A glutamate stands out in this binding site, a negative charge set among the largely hydrophobic side chains of a β-sheet. The target is a lipocalin-like domain-containing protein from Flavobacterium sp., and the binder was a 94-residue minibinder. All structures and outcomes described here were computed, and none was measured in an experiment.

Target sequence: MKNLFYIFFSFLLFSCSGDDANSSVDPIHNPSFSVDFLLNRWSFDKVTLNGTSFGYQNQPNCLKDGFAFLNNPGQVRQYEEQIFTNEDCSANNLNLEWKINEDTISFFFGNQLVLDYKVISLTQDKFVYSYYADINNDNIKDNVTVEAVPYY

Starting binder: NEKAKELIELFKRMRKRLNKLLDDLGRKAGEVKPKIEQKGDKLTLTFDITLKNKKGKEIKKTFTKEFDLKSEDPFNVLVLFYKQVYINILIQSQ

Here is the predicted structure of the unmutated complex.
Amino acid sequence: MKNLFYIFFSFLLFSCSGDDANSSVDPIHNPSFSVDFLLNRWSFDKVTLNGTSFGYQNQPNCLKDGFAFLNNPGQVRQYEEQIFTNEDCSANNLNLEWKINEDTISFFFGNQLVLDYKVISLTQDKFVYSYYADINNDNIKDNVTVEAVPYY
Amino acid sequence: NEKAKELIELFKRMRKRLNKLLDDLGRKAGEVKPKIEQKGDKLTLTFDITLKNKKGKEIKKTFTKEFDLKSEDPFNVLVLFYKQVYINILIQSQ
Repeated sequence: MKNLFYIFFSFLLFSCSGDDANSSVDPIHNPSFSVDFLLNRWSFDKVTLNGTSFGYQNQPNCLKDGFAFLNNPGQVRQYEEQIFTNEDCSANNLNLEWKINEDTISFFFGNQLVLDYKVISLTQDKFVYSYYADINNDNIKDNVTVEAVPYY
Repeated sequence: NEKAKELIELFKRMRKRLNKLLDDLGRKAGEVKPKIEQKGDKLTLTFDITLKNKKGKEIKKTFTKEFDLKSEDPFNVLVLFYKQVYINILIQSQ
């Protein structure tokens, strides 16, 4: 009961905070970081879960897992993520639209908000962000922090 | 091996969370089926997912990831793999 309430509330709060639910708001609104630095290709370097950090392990002999942010004229803002599955280098892919409000990157599929990143730090050489999820099914939000580096 | 045991334990909890997600969305068309295969130092984890989209059509998706147990820490890979599965359920539930 209490645990269900936390998980449901967490997703509803992120989804329902909706300052831009029905307005013609600038999809890149008052960014607290350089969007030019964001528009890059990134690989995962480190993941921290509830204060414990581990280096990221890529699939051997495949390209690195990672993501890219795109803002091409005449197209919606595209986020592309790829994680290689096994030694044959097939991959799981995500393709989402992104929007920015201050320190938050929000990801959409159509009109549905599916995930928020909170930007912790963004330089030319490092992207650090966090998001919440109940990973271990204890109805407590886990904070996941990811450090990513440019992937040329 | 202890690393494999920890990965499998987390994977099983993630499976329970995915079932809860499907229930909360009103899209569940069966239990999320786990598949766990270990061959030497390789562990392969699979979620077999059956869901209903908003029009009631049954959709089947399989998500698989291989882990190298001799590597530093495959735990981080499982966390990001799980994120992809979770978001895919949200997408397919449309």

That glutamate, the target's Glu81, met Lys83 and Gln84 of the binder's second helix, which lay across the sheet. The binder's third strand ran beside target Thr85, and its first helix faced the target loop around Ile135.

## Round 1: R17V/D68S

R17V/D68S was expected to enhance affinity relative to the starting design. In the first helix, Arg17 had rested against target Asp134 and Asn137, and the smaller valine stayed against Asn137. In the third strand, Asp68 had grazed target Gln57, while serine made no lasting contact. These contacts do not explain the gain, and neither change can be credited alone. Both were carried forward in the running best.

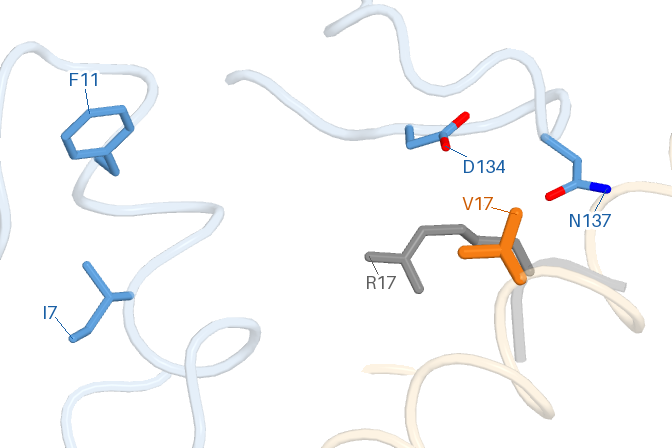
R17V near target Asp134 and Asn137, with the old side chain gray, the new one orange and the target's residues blue. Dashes in these pictures mark polar contacts in a single prediction; a bond that most other predictions lack is treated as absent in the text.

## Round 2: N76G

Affinity was expected to rise with N76G, which joined the running best. Asn76, in the second helix, had pressed against target Val47 and Phe54, whereas glycine only skimmed that area. Nearby, the backbone of binder Ser68 gained a hydrogen bond to target Gln57, and binder Glu72 settled against the same residue. Removing a polar side chain from a hydrophobic patch may have let the binder seat more comfortably.

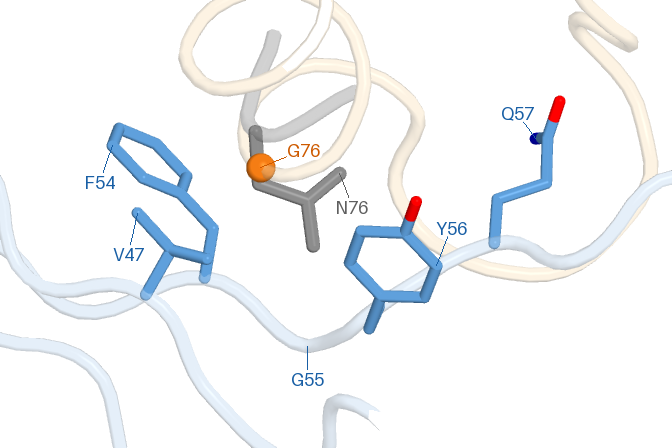
N76G with target Val47, Phe54, Gly55, Tyr56 and Gln57.

## Round 3: F75I

F75I left predicted affinity about the same and was not kept. At this position in the second helix, isoleucine lay against target Phe54 as phenylalanine had, suggesting that the contact did not need an aromatic ring.

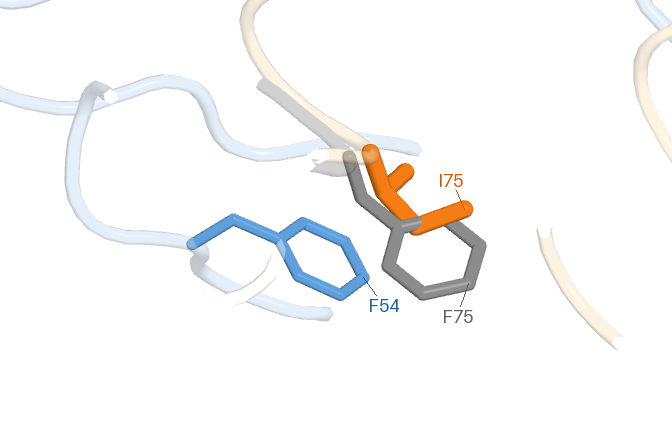
F75I beside target Phe54.

## Round 4: K20S/V77A

No real shift in affinity was expected from K20S/V77A, so the running best stood. Serine lost the hydrogen bond from Lys20, in the first helix, to target Asn139. In the second helix, alanine still reached target Tyr56, as Val77 had. Neither longer side chain appeared essential.

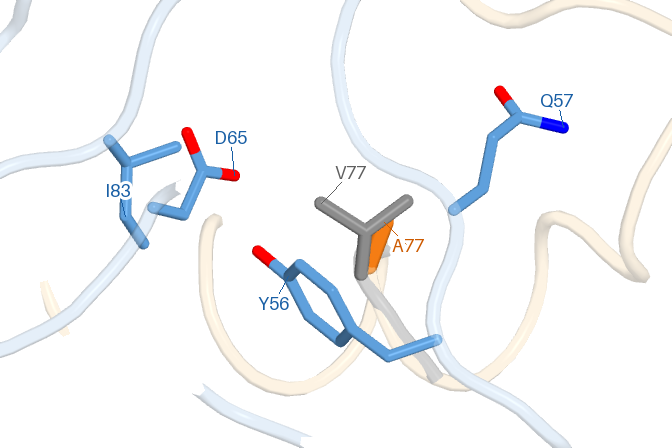
V77A with target Tyr56, Gln57, Asp65 and Ile83.

## Round 5: Y82R

Y82R was expected to reduce affinity and was dropped. From the second helix, Tyr82 had covered target Ile135 and hydrogen-bonded to the backbone of Asp134. Arginine lost that bond and hardly reached Ile135, and binder Met14 lost its contact with Ile135 too. A flexible, charged side chain was probably a poor substitute for a ring that could both shield the isoleucine and bond to the loop.

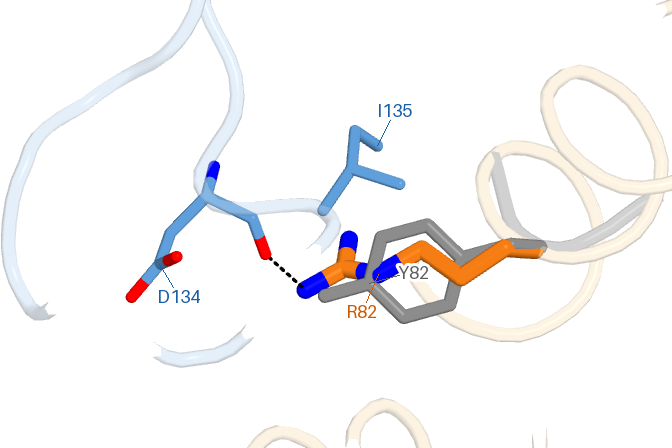
Y82R near target Asp134 and Ile135.

## Round 6: K20R/Q94N

With K20R/Q94N, expected affinity held steady, and neither change was adopted. Arg20 kept the lysine's hydrogen bond to target Asn139, adding a bond to Asn137 and a salt bridge to Asp134. At the binder's C-terminus, Asn94 hydrogen-bonded to target Gln112, which the glutamine had simply leaned on. Such peripheral bonds may do little more than replace bonds to water.

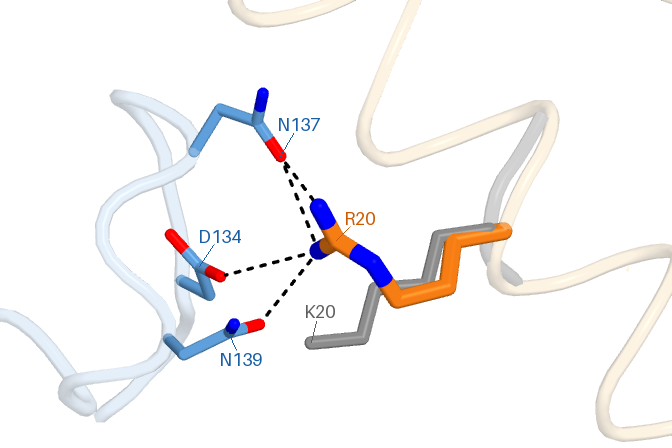
K20R with target Asp134, Asn137 and Asn139.

## Round 7: F67N/I87P

F67N/I87P was expected to reduce affinity sharply and was discarded. The variant could not be placed reliably on the target, so its contacts are unknown. Ile87 had sat against target Leu94, Val114 and Leu115, while Phe67, in the third strand, had only brushed Gln57. Proline lacks a backbone amide hydrogen and may have disrupted the second helix, but losing the phenylalanine could also have weakened the binder's fold.

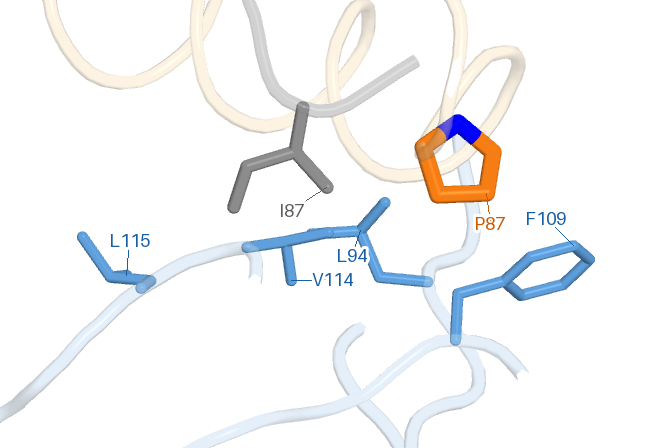
I87P, laid onto the earlier design's pose, with target Leu94, Phe109, Val114 and Leu115.

## Round 8: F81Y

Predicted affinity was essentially unchanged by F81Y, which was set aside. Phe81, in the second helix, had made glancing contact with target Ile83 and Asn92, and tyrosine lay more fully against Thr85 and Asn92. These polar neighbours seemed to accommodate the hydroxyl without rewarding it.

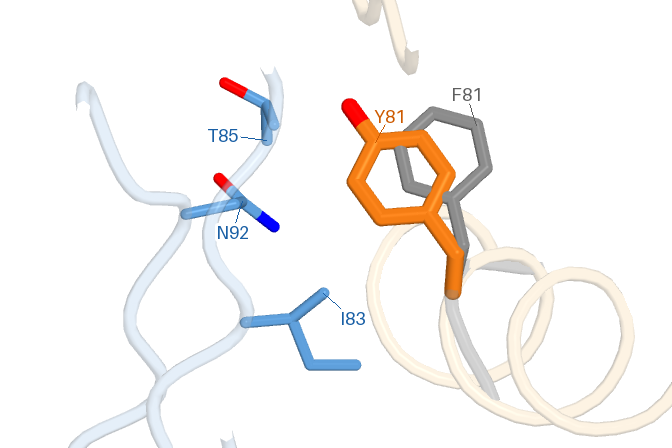
F81Y with target Ile83, Thr85 and Asn92.

## Round 9: K65Q/Q84E

The pair K65Q/Q84E was expected to reduce affinity and went no further. Gln84 had hydrogen-bonded to target Glu81 and the backbone of Asn92. Glutamate lost those bonds and put a negative charge beside Glu81, while still touching target Ile83 and Leu94. In the third strand, Gln65 retained the lysine's bond to the backbone of target Phe84 but lost its bond to Gln59 and its packing along Ile83 to Thr85. Charge repulsion is a plausible cause, though either change could have contributed.

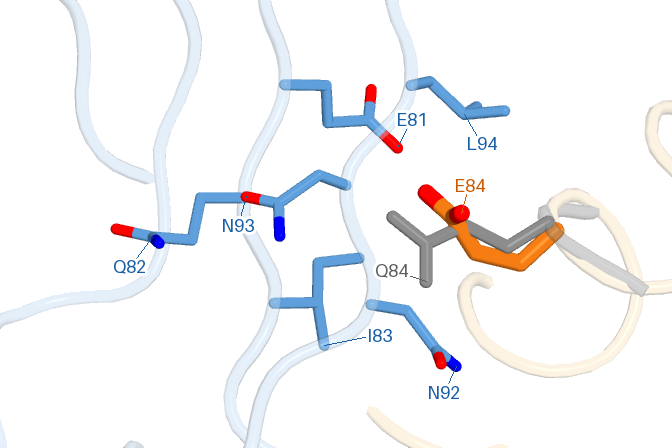
Q84E with target Glu81, Ile83, Asn92 and Leu94.

## Round 10: R13M/E66I

R13M/E66I was expected to leave affinity much as it was, and the running best remained. Met13, in the first helix, touched target Asn136 as arginine had. In the third strand, isoleucine removed the like-charge pairing of Glu66 with target Glu87, but also its hydrogen bonds to Gln59 and the Glu87 backbone. These effects may have cancelled, while the backbone pairing with target Thr85 survived.

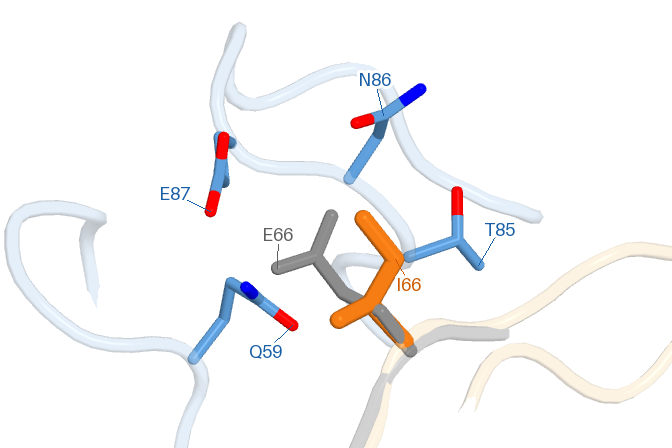
E66I with target Gln59, Thr85, Asn86 and Glu87.

## Round 11: V79I

V79I made no clear difference to expected affinity and was not retained. Val79, in the second helix, had contacted target Val47 and Val144, and isoleucine also reached Leu49 and Phe54. The hydrophobic patch had room for the extra carbon, but valine apparently served as well.

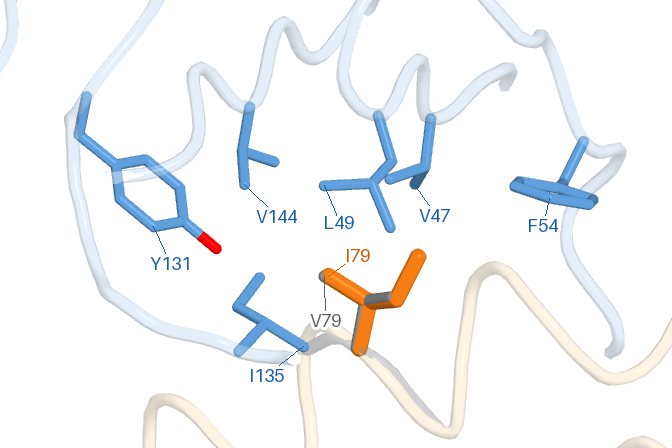
V79I among target Val47, Leu49, Phe54 and Val144.

## Round 12: M14F/E66K

For M14F/E66K, the prediction was again similar affinity, so both changes were left behind. Phenylalanine took over the contact of Met14, in the first helix, with target Ile135. Lys66 turned the repulsion with target Glu87 into a salt bridge and kept the backbone pairing with Thr85. However, binder Lys65 lost its bond to target Gln59 and binder Lys83 its contact with Leu115, which may have offset any benefit.

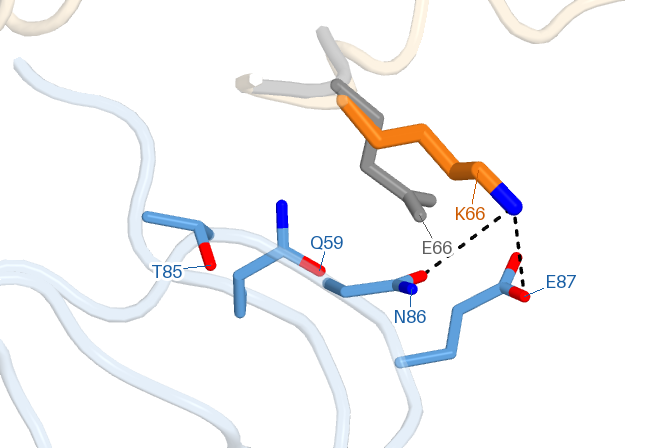
E66K with target Gln59, Thr85, Asn86 and Glu87.

## Round 13: L10I/F75M

L10I/F75M was expected neither to enhance nor to reduce affinity, and it was not carried forward. Like the leucine, Ile10 in the first helix only grazed target Ile135 and Asn136. Met75 replaced phenylalanine against target Phe54, so both changes preserved the hydrophobic character of their positions.

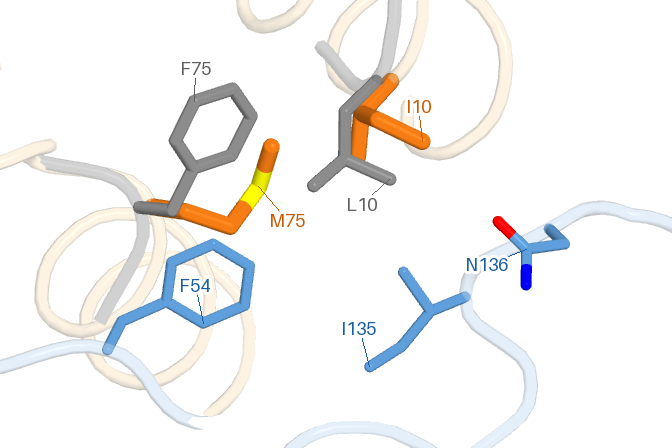
L10I/F75M with target Phe54, Ile135 and Asn136.

## Round 14: F67Y/I87Y

Expected affinity stayed about level with F67Y/I87Y, leaving the running best in place. Tyr67 brushed target Gln57 as phenylalanine had, and Tyr87 took the isoleucine's place against target Leu94, Val114 and Leu115. This suggests that the loss in round 7 arose from proline or asparagine in particular, since the original residues were replaceable.

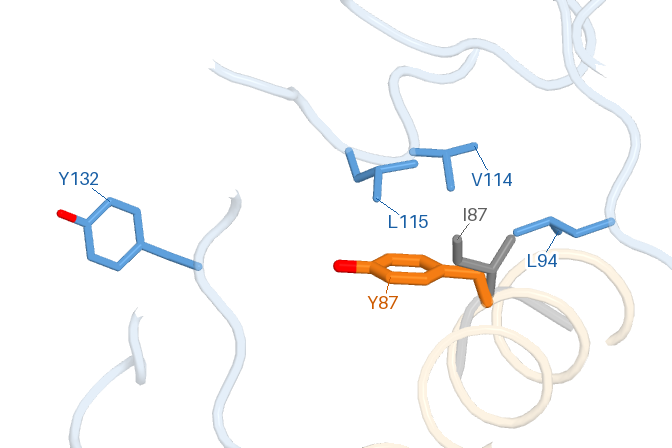
I87Y with target Leu94, Val114 and Leu115.

## Round 15: V17N

V17N was predicted to bind about as strongly as the running best and did not replace it. Valine had by now been resting against target Asp134 and Asn137. Asparagine kept those contacts and added hydrogen bonds to Asp134 and the backbone of the surrounding loop. The cost of pulling these polar groups out of water may have balanced the new bonds.

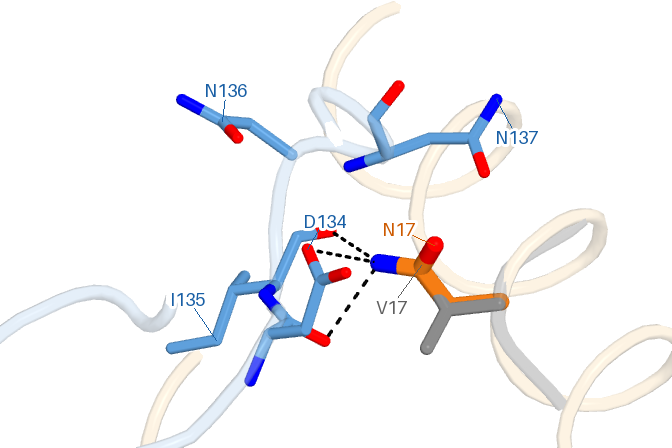
V17N with target Asp134, Ile135, Asn136 and Asn137.

## Round 16: F75M

On its own, F75M had little effect on expected affinity and was passed over. Methionine again took the ring's place against target Phe54. Together with the isoleucine result, this pointed to a position that accepted varied hydrophobic shapes.

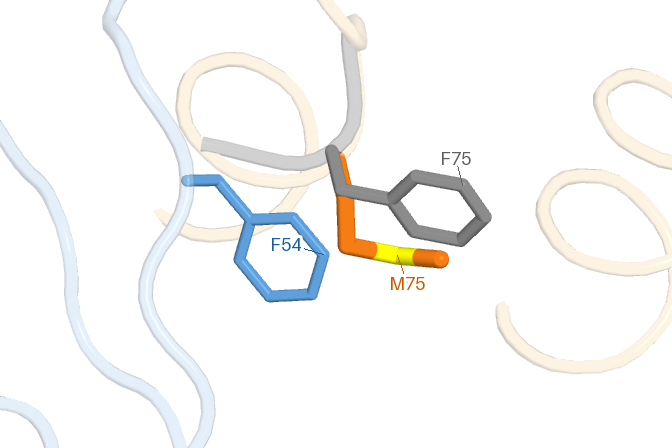
F75M beside target Phe54.

## Round 17: R15A

Affinity was expected to be unaffected by R15A, which was not taken up. Neither arginine nor alanine at this position in the first helix made sustained contact with the target, so there was probably little to gain or lose.

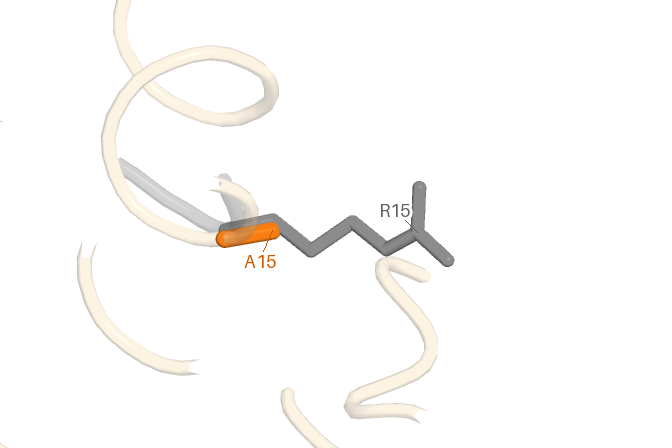
R15A, with no target residue close enough to be drawn.

## Round 18: T64Y

T64Y brought no appreciable change in predicted affinity and was not kept. Thr64, in the third strand, had scarcely reached target Thr85, whereas tyrosine hydrogen-bonded to it and lay against both it and Asn86. Binder Glu66 meanwhile lost its bond to the backbone of target Glu87, perhaps offsetting the gain.

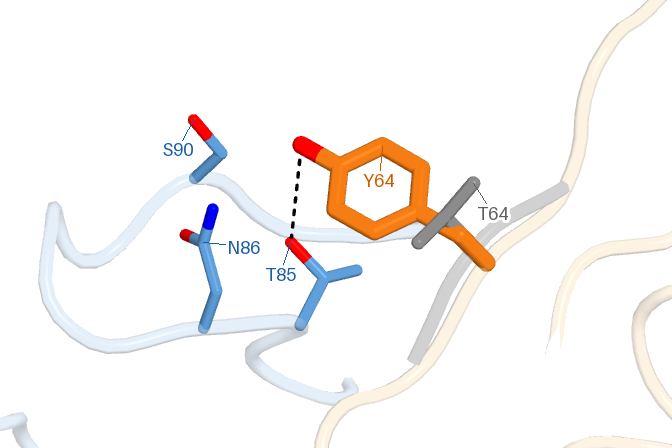
T64Y with target Thr85, Asn86 and Ser90.

## The best design and what the target wants

The best design overall came from round 2 and carried R17V/D68S/N76G. It was expected to enhance affinity greatly over the start, and its interface was modelled with confidence.

Final binder: NEKAKELIELFKRMRKVLNKLLDDLGRKAGEVKPKIEQKGDKLTLTFDITLKNKKGKEIKKTFTKEFSLKSEDPFGVLVLFYKQVYINILIQSQ

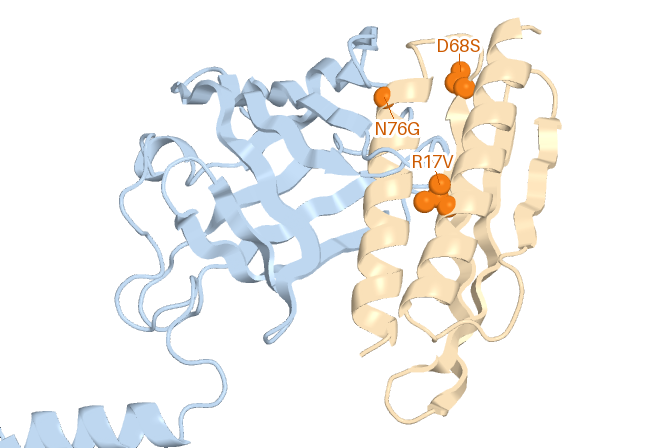
The whole final complex, with the target pale blue, the binder pale orange and the side chains that differ from the start as orange spheres.

The predictions favored an interface carried by the binder's second helix. Its positions 75, 79 and 87 suited hydrophobic or aromatic side chains of several shapes, facing target Phe54, Val47 and Leu94 respectively. Glycine was preferred to asparagine at 76, and tyrosine to arginine at 82, beside target Ile135. Binder Lys83 and Gln84 supplied a salt bridge and a hydrogen bond to target Glu81, and binder Leu80 sat against the target's Phe44, Tyr56 and Tyr131. Leu80 and Lys83 were never varied, so their importance rests on modelled contacts alone.

In the third strand, the predictions favored keeping Lys65 and the backbone pairing of position 66 with target Thr85, while the side chain at 66 could vary. Val17 and Ser68 were favored as a pair, with asparagine serving equally at 17. Extra hydrogen bonds and salt bridges around the rim brought no clear predicted gain. Arginine at 82 is best avoided, as are, with less certainty because each came with another change, an acid facing target Glu81, proline in the second helix and asparagine at 67.